# Nanobody substitutions against a Halorussus Lrp/AsnC protein

The target is an Lrp/AsnC ligand binding domain-containing protein from Halorussus.

Target sequence: MVRAYTAIITGAGASEGVTAALRDVPGVTEAHVVAGDFDVIAEIEAETVRDLQKVVTGGIHALEDVGTTRTYIQMD

Starting nanobody, numbered sequentially along the chain: QLQLVESGGGLVQAGGSMRLSCAASGTILLLIMGWHRQAPGKQRELVAKIDLLSSSYDDSVKGRFTISRDNTKNTVYLQMNSLKVEDTAVYYCAAKRKSPSSWAYWGQGTQVTVSS

Modelled complex:
């Protein structure tokens, strides 16, 4: 299993809706509204790095009101 | 309201092959899709399921059945090989969300009959 964290910029006023929708995306284990440069952080898990890419590009980016994302793969 | 329509069922001899299709009226990309079956006098049982990342199978069909999907056509398939008389059932396509939910959307079913 590999784990990563994806920071997400949402559309204006959309962070609560995106966070709720993220919880239904396969591979997303947690999602939270955050303060700072990004609006939402998602924790994701998959068997391989290729599968993490499916979660981000096929899952997270399929949602409405998702803009820029940045993904950090957990190394420890 | 997502609508699911199965096709491809029919009569087949034991040892034969058959492919079922399930056409969805909307996107299936983020859904868990499943094939269930109900034999006469038996409870409906999950045969296979698939989501964005993985697929899984009931032990009775492992190695013989393959679930797959085409997200651009919003269609799910069940390839059934090495069919047995025991596989005779009505096969249903179903869909649900990942978070704790029951199978929310069901097709009307397609009959598969395996003759010896």
């Amino acid at each position: 299993m590999v784990r990563a964290y994806t920071a997400i910029i949402t559309g204006a006023g959309a962070s609560e809706g995106v966070t709720a929708a993220l919880r239904d995306v396969p591979g997303v284990t947690e999602a939270h509204v955050v303060a700072g440069d990004f609006d939402v952080i998602a924790e994701i898990e998959a068997e391989t790095v290729r599968d993490l890419q499916k979660v981000v590009t096929g899952g997270i980016h399929a949602l409405e009101d998702v803009g820029t994302t940045r993904t950090y793969i957990q190394m420890d | 309201q997502l609508q699911l329509v199965e096709s491809g069922g029919g009569l087949v001899q034991a040892g034969g092959s058959m492919r079922l299709s399930c056409a969805a009226s909307g996107t299936i990309l983020l859904l868990i899709m499943g094939w269930h079956r109900q034999a006469p006098g038996k409870q409906r049982e999950l045969v296979a399921k698939i989501d964005l990342l993985s697929s899984s199978y009931d032990d009775s069909v492992k190695g013989r059945f393959t679930i797959s999907r085409d997200n651009t056509k919003n269609t799910v398939y069940l390839q059934m090989n090495s069919l047995k008389v025991e596989d005779t059932a009505v096969y249903y396509c179903a869909a649900k969300r990942k978070s704790p939910s029951s199978w929310a959307y069901w097709g009307q079913g397609t009959q598969v009959t395996v003759s010896s």

All structures and binding outcomes here are predicted by computation, and none has been measured.

## Variant 1

Binder Leu29 grazes target Gly58 and Ala62, and Leu30 rests on target Gly59. Binder Lys98 hydrogen-bonds to the target backbone at Arg23, Val25 and Val28 and, like Ser99, contacts target Asp24. What does Leu29Asn/Leu30Ile/Lys98Arg/Ser99Lys do?

It is predicted to bind worse, so the starting design remains the reference, the best so far. Arg98 keeps the backbone bonds but stops packing against target Asp24, while Asn29 bonds to the backbone of target Gly58 and Ile30 adds target Val25 and Pro26. The bulkier arginine may fit less well, though its effect is not isolated.

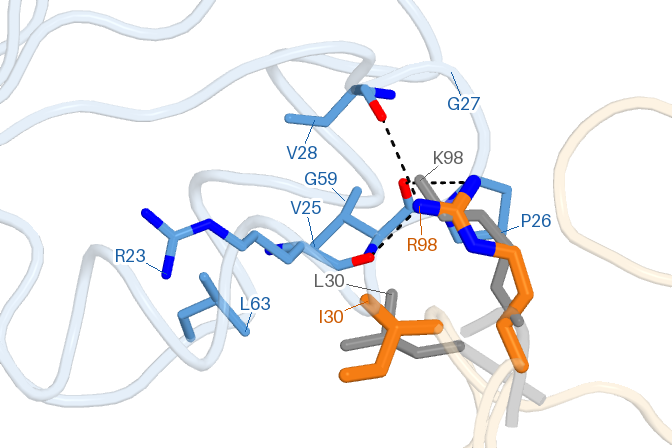
Lys98Arg/Leu30Ile near target Arg23, Val25, Val28 and Gly59, with old side chains gray, new ones orange and target residues blue. These views use one predicted model apiece and draw its polar contacts as dashes; the text follows the consensus of the predictions, so the two can differ.

## Variant 2

Binder Leu29 and Leu30 lie against the target helix around Gly59, and Ser99 makes a backbone hydrogen bond to target Asp24. How does Leu29Val/Leu30Asn/Ser99Arg fare?

This variant is predicted to bind better and becomes the reference. Asn30 contacts target Val25, Pro26 and Gly59 and hydrogen-bonds to the Gly59 backbone, while binder Leu52 gains target Lys54. Val29 and Arg99 keep their predecessors' contacts. Glycine leaves its backbone accessible, which plausibly suits a small amide.

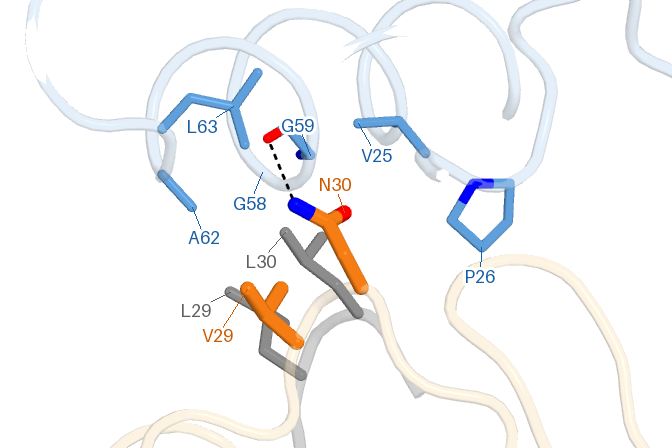
Leu30Asn/Leu29Val beside target Pro26, Gly58, Gly59 and Ala62.

## Variant 3

Binder Arg97 leans on target Asp24, while Ser102 has no lasting contact. What follows from Arg97Leu/Ser102Asp?

Predicted binding is far worse, and the nanobody cannot be placed reliably. The pair makes the loop more negative, but no contacts are available to explain the result.

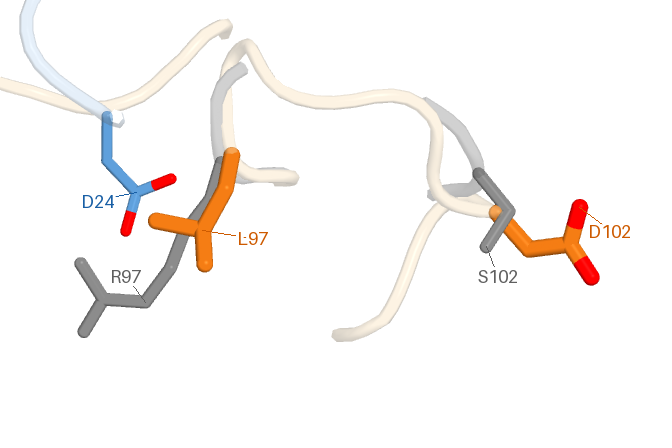
Arg97Leu/Ser102Asp with target Asp24.

## Variant 4

Neither Ile32 nor Trp103 of the binder touches the target consistently. Does Ile32Val/Trp103Tyr matter?

The pair is predicted to bind better and is carried forward. Both positions stay off the interface, but binder Arg97 gains a salt bridge to target Asp24, and Lys98 packs against target Val25. The smaller side chains may help indirectly, by letting the binding loops settle.

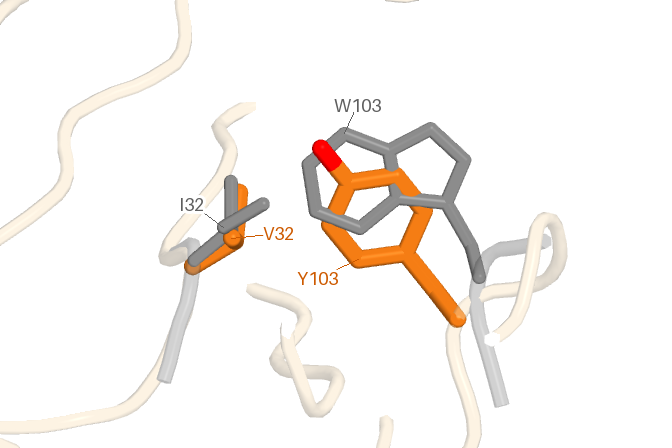
Ile32Val/Trp103Tyr, with no target residue near enough to draw.

## Variant 5

Binder Asn30 bonds to target Gly59, Leu53 covers target Pro26, Asp51 and Val55, and Arg99 lies along target Arg23 and Asp24. What happens with Asn30Phe/Leu53Ile/Arg99Trp?

It is predicted to bind far worse, with no dependable pose. Phenylalanine cannot supply the amide's hydrogen bond, and the aromatic rings may crowd the site.

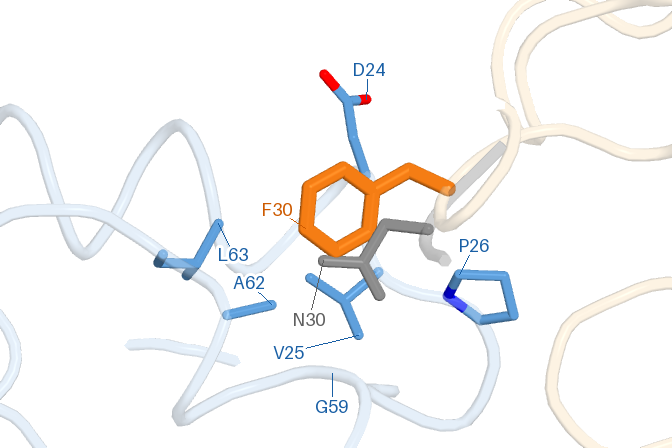
Asn30Phe near target Val25, Pro26 and Gly59.

## Variant 6

Binder Arg97 forms a salt bridge with target Asp24, whereas Ser56, Ser101 and Ser102 lack stable contacts. How does Ser56Glu/Arg97Leu/Ser101Pro/Ser102Asp compare?

Better binding is predicted, making this the new reference. Leu97 packs against target Asp24, and the other three remain off the interface. Both substitutions from variant 3 are present, so context evidently matters. Pro101 might stiffen the loop, but Glu56 or the inherited Val32 and Tyr103 could also be responsible.

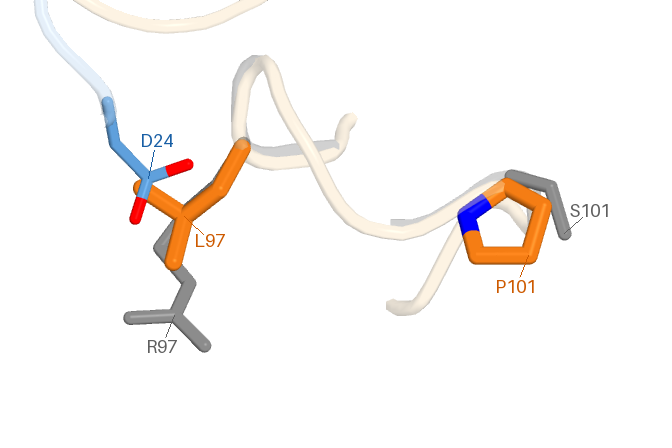
Arg97Leu/Ser101Pro with target Asp24.

## Variant 7

Binder Asn30 bonds to target Gly59. Target Asp24 meets binder Leu97, brushes Pro100 and now forms a salt bridge with Arg99. What does Asn30Ile/Leu97Arg/Arg99Ser/Pro100Asp bring?

The variant is predicted to bind far worse. Ile30 retains only packing against target Gly59. Arg97 takes over the salt bridge, Ser99 hydrogen-bonds to target Asp24, and Asp100 loses contact. Losing the asparagine's bond and wider packing is a likely contributor.

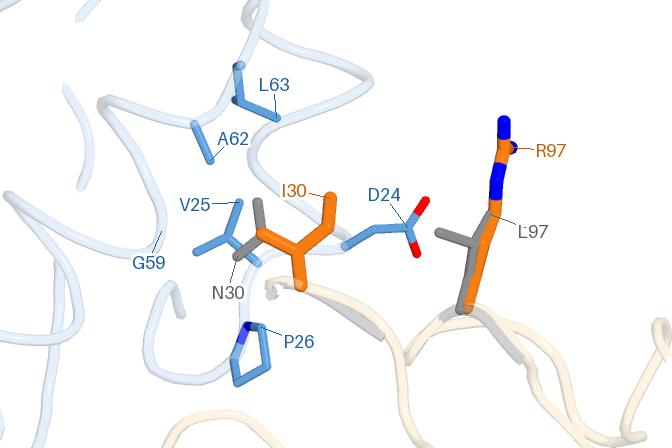
Asn30Ile/Leu97Arg near target Asp24, Pro26 and Gly59.

## Variant 8

Binder Leu53 touches target Pro26 and Val55, Leu97 meets target Asp24, and Lys98 bonds to the target backbone. What is expected of Leu53Thr/Leu97His/Lys98Trp?

Far worse binding is predicted, without a reliable placement. Tryptophan probably cannot mimic lysine's compact ammonium group, which can donate to several backbone carbonyls at once.

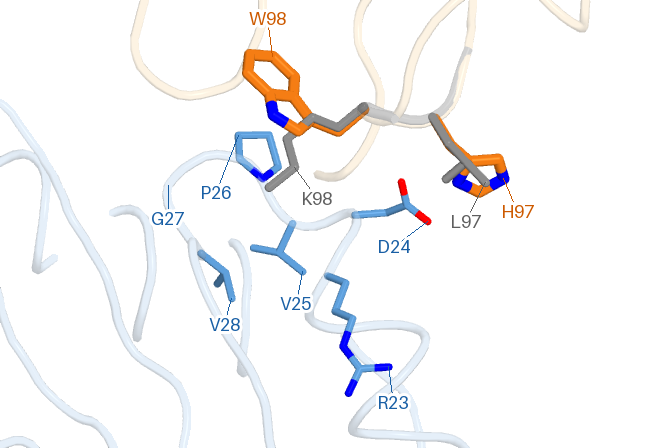
Lys98Trp/Leu97His overlaid on the reference pose, near target Arg23, Asp24 and Val28.

## Variant 9

Binder Val29 skims target Gly58 and Ala62, while Leu97 and Arg99 engage target Asp24. Where does Val29Ser/Leu97His/Arg99Lys lead?

It is predicted to bind far worse, and its pose is uncertain. Keeping a positive charge at position 99 is not enough here, though the cause remains unclear.

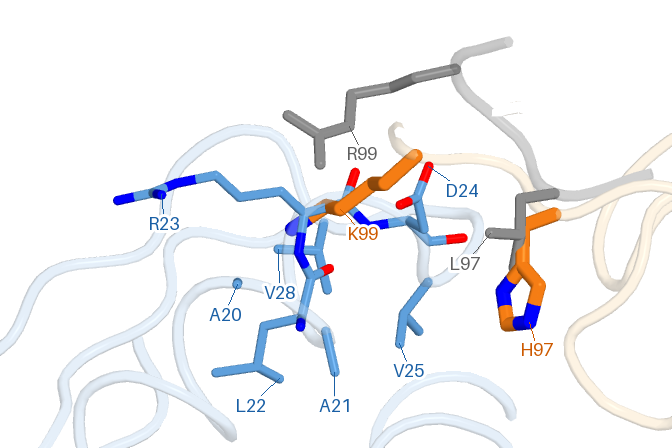
Arg99Lys/Leu97His overlaid on the reference pose, near target Ala20, Arg23 and Asp24.

## Variant 10

Binder Asn30 and Lys98 both bond to the target backbone, and Leu53 lies against target Pro26 and Val55. How does Asn30Ile/Leu53Ala/Lys98Arg perform?

Modelled binding is far worse, with no trustworthy complex. Isoleucine lacks a side-chain donor and alanine offers little packing surface, so several losses may combine.

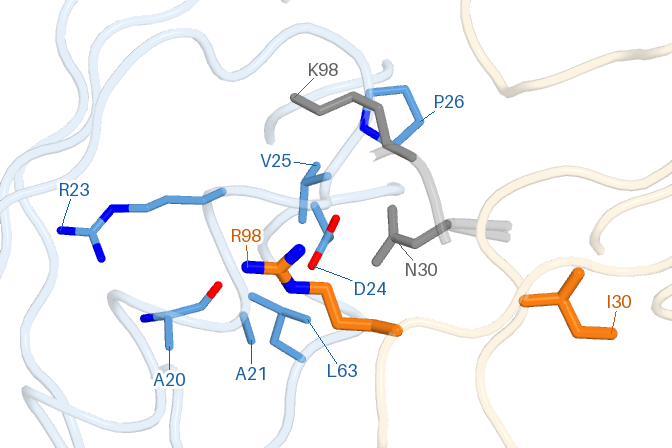
Lys98Arg/Asn30Ile overlaid on the reference pose, near target Arg23, Val25 and Pro26.

## Variant 11

The same three binder residues hold those contacts, alongside Leu97 on target Asp24. What about Asn30Ser/Leu53Asn/Leu97Asn/Lys98Asn?

This set is predicted to bind far worse and yields no clear pose. Ser30 and Asn98 can donate hydrogen bonds, but may be too short to reach their partners.

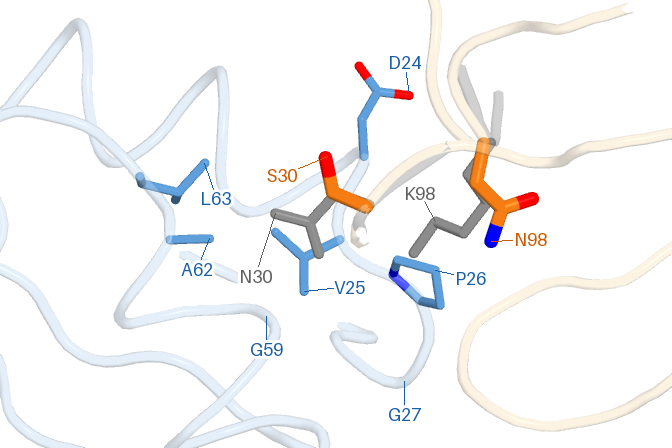
Asn30Ser/Lys98Asn overlaid on the reference pose, near target Asp24, Val25 and Gly59.

## Variant 12

Binder Val29 and Asn30 face the target helix around Gly59, and Arg99 pairs with target Asp24. What does Val29Leu/Asn30Ile/Arg99Glu change?

The prediction is far worse binding, with the pose unresolved. Glutamate may repel target Asp24, compounding the removal of the amide at position 30.

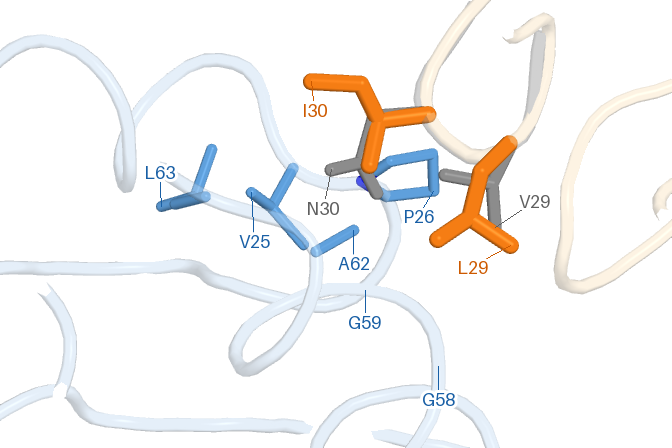
Asn30Ile/Val29Leu overlaid on the reference pose, near target Gly58, Gly59 and Ala62.

## Variant 13

Binder Leu52 touches target Pro26 and Lys54, and Leu97 touches target Asp24. How does Leu52Phe/Leu97Arg fare?

It is predicted to bind worse. Phe52 adds target Val25, Val55 and Gly59. Arg97 gains a salt bridge to target Asp24, but binder Arg99 loses its own and sits near the positive charge of target Arg23. The two binder arginines may be competing for one carboxylate.

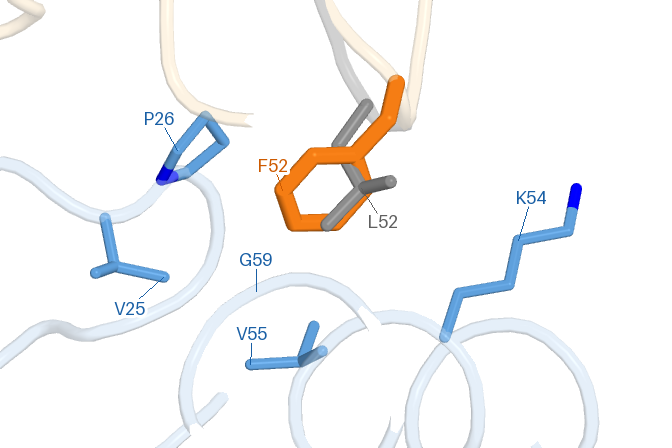
Leu52Phe among target Val25, Pro26, Lys54, Val55 and Gly59.

## Variant 14

Binder Leu52 and Leu53 share target Pro26, while Arg99 and, faintly, Pro100 contact target Asp24. What results from Leu52Glu/Leu53Lys/Arg99Asp/Pro100Asn?

Binding is predicted to be far worse, and no convincing pose emerges. Charges probably suit the nonpolar patch around target Pro26 poorly, and Asp99 would face another acid.

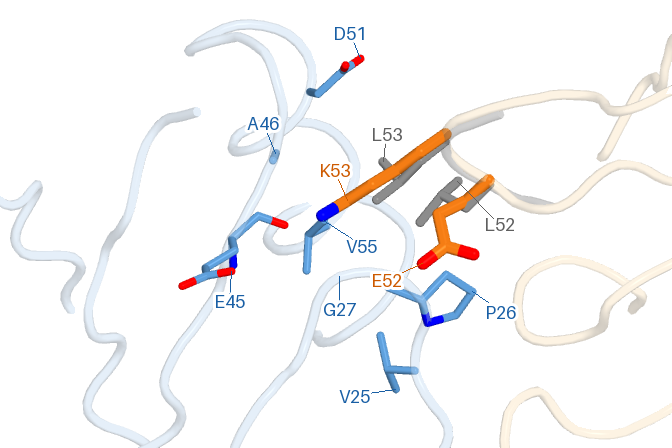
Leu53Lys/Leu52Glu overlaid on the reference pose, near target Pro26, Asp51 and Val55.

## Variant 15

Binder Asn30 bonds to target Gly59, and Leu52 rests on target Pro26 and Lys54. What is the effect of Asn30Gln/Leu52Ser?

The pair is predicted to bind far worse, with no settled placement. Glutamine's extra carbon may misplace the amide, while serine would give up nonpolar packing.

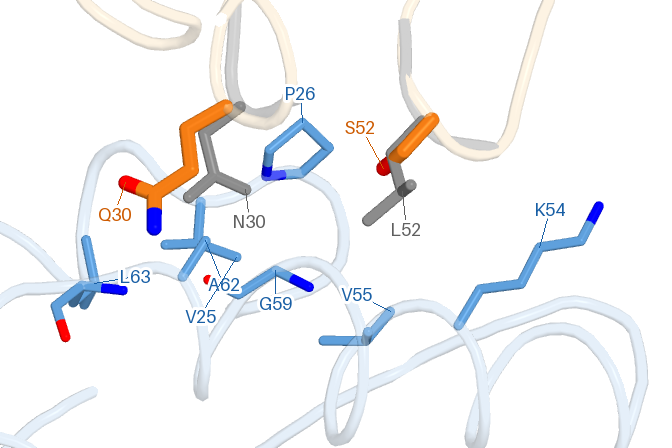
Asn30Gln/Leu52Ser overlaid on the reference pose, near target Pro26, Lys54 and Gly59.

## Variant 16

Binder Asn30 and Lys98 hold the target backbone, and Arg99 pairs with target Asp24. How does Asn30Ile/Lys98Ser/Arg99Asp compare?

Predicted binding is far worse, leaving the pose in doubt. Replacing the main polar anchors together is the likely reason.

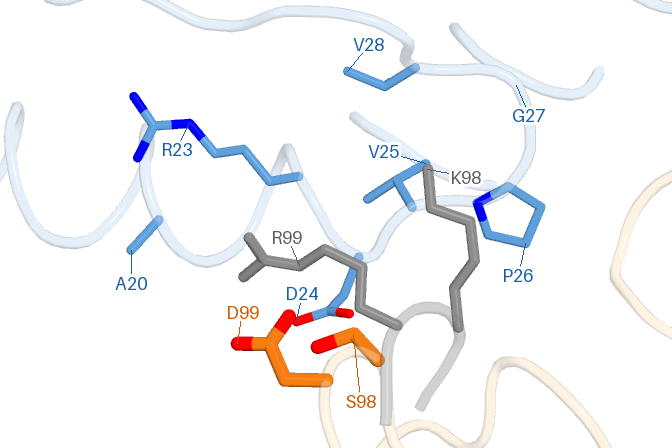
Lys98Ser/Arg99Asp overlaid on the reference pose, near target Arg23, Asp24 and Val28.

## Variant 17

Binder Leu52 contacts target Pro26 and Lys54, while Pro100 only brushes target Asp24. What does Leu52Phe/Pro100Asn do?

It is predicted to bind about equally well, and the reference stays. Phe52 again spreads across more of the target, and Asn100 makes no lasting contact. The ring appears tolerated, which points toward Arg97 as the liability in variant 13 without proving it.

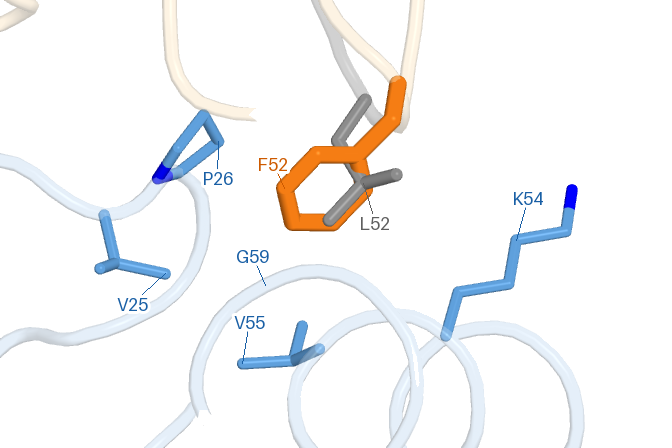
Leu52Phe beside target Pro26, Lys54 and Val55.

## Variant 18

Binder Asn30 and Leu52 both touch target Pro26, with Asn30 also bonded to target Gly59. What follows from Asn30Met/Leu52Glu?

This variant is predicted to bind far worse and cannot be positioned reliably. Methionine cannot donate the hydrogen bond, and burying glutamate may be costly despite nearby target Lys54.

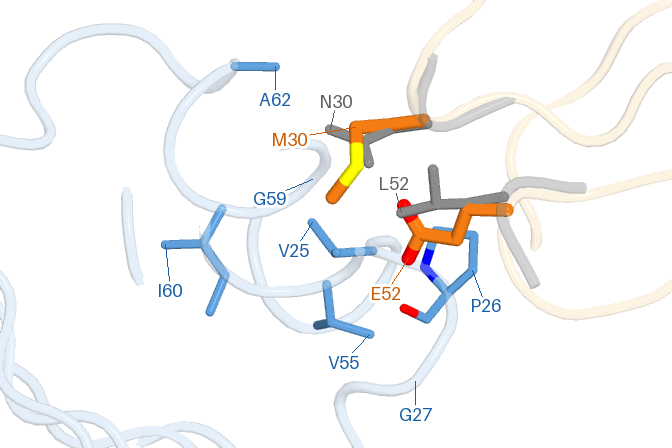
Asn30Met/Leu52Glu overlaid on the reference pose, near target Pro26, Val55 and Gly59.

## Variant 19

Binder Asn30 bonds to target Gly59, Lys98 to target Arg23, Val25 and Val28, and Arg99 to target Asp24. What happens with Asn30Asp/Lys98Leu/Arg99Asp?

Far worse binding is predicted, with no credible pose. Aspartate and leucine side chains cannot normally donate to backbone carbonyls, and Asp99 may add repulsion.

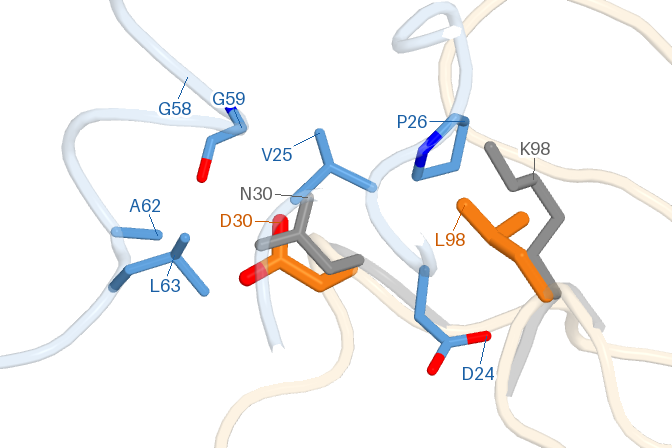
Asn30Asp/Lys98Leu overlaid on the reference pose, near target Asp24, Val25 and Gly59.

## What the predictions favor

The best design is variant 6, predicted to bind far better than the start through a confidently modelled interface. It carries Leu29Val/Leu30Asn/Ile32Val/Ser56Glu/Arg97Leu/Ser99Arg/Ser101Pro/Ser102Asp/Trp103Tyr.

Final sequence: QLQLVESGGGLVQAGGSMRLSCAASGTIVNLVMGWHRQAPGKQRELVAKIDLLSSEYDDSVKGRFTISRDNTKNTVYLQMNSLKVEDTAVYYCAAKLKRPPDYAYWGQGTQVTVSS

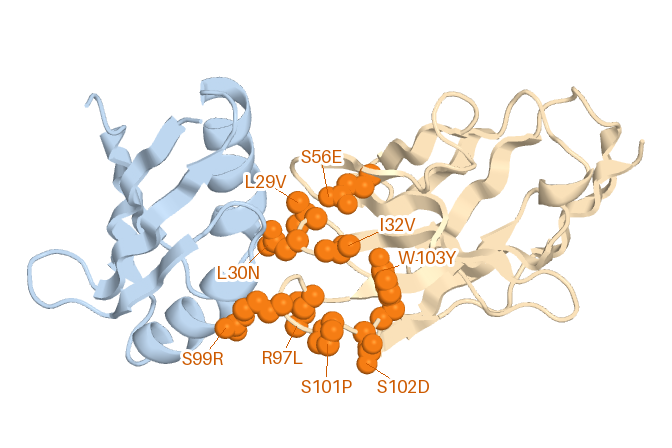
The final complex, with the target pale blue, the binder pale orange and side chains that differ from the start as orange spheres.

The predictions favor hydrogen-bond donors sized to reach the target's exposed backbone: binder Asn30 for target Gly59, and binder Lys98 for target Arg23, Val25 and Val28. They also favor nonpolar side chains at binder positions 52 and 53, covering target Pro26 and Val55. Leucine serves at both, and phenylalanine seems tolerated at 52. Target Asp24 appears best served by binder Arg99, with a neutral Leu97 alongside.

Combinations that replace Asn30 or Lys98, make positions 52 or 53 polar, or put an acid at 99 are disfavored. Every variant changed several residues, so these preferences are inferences from recurring patterns.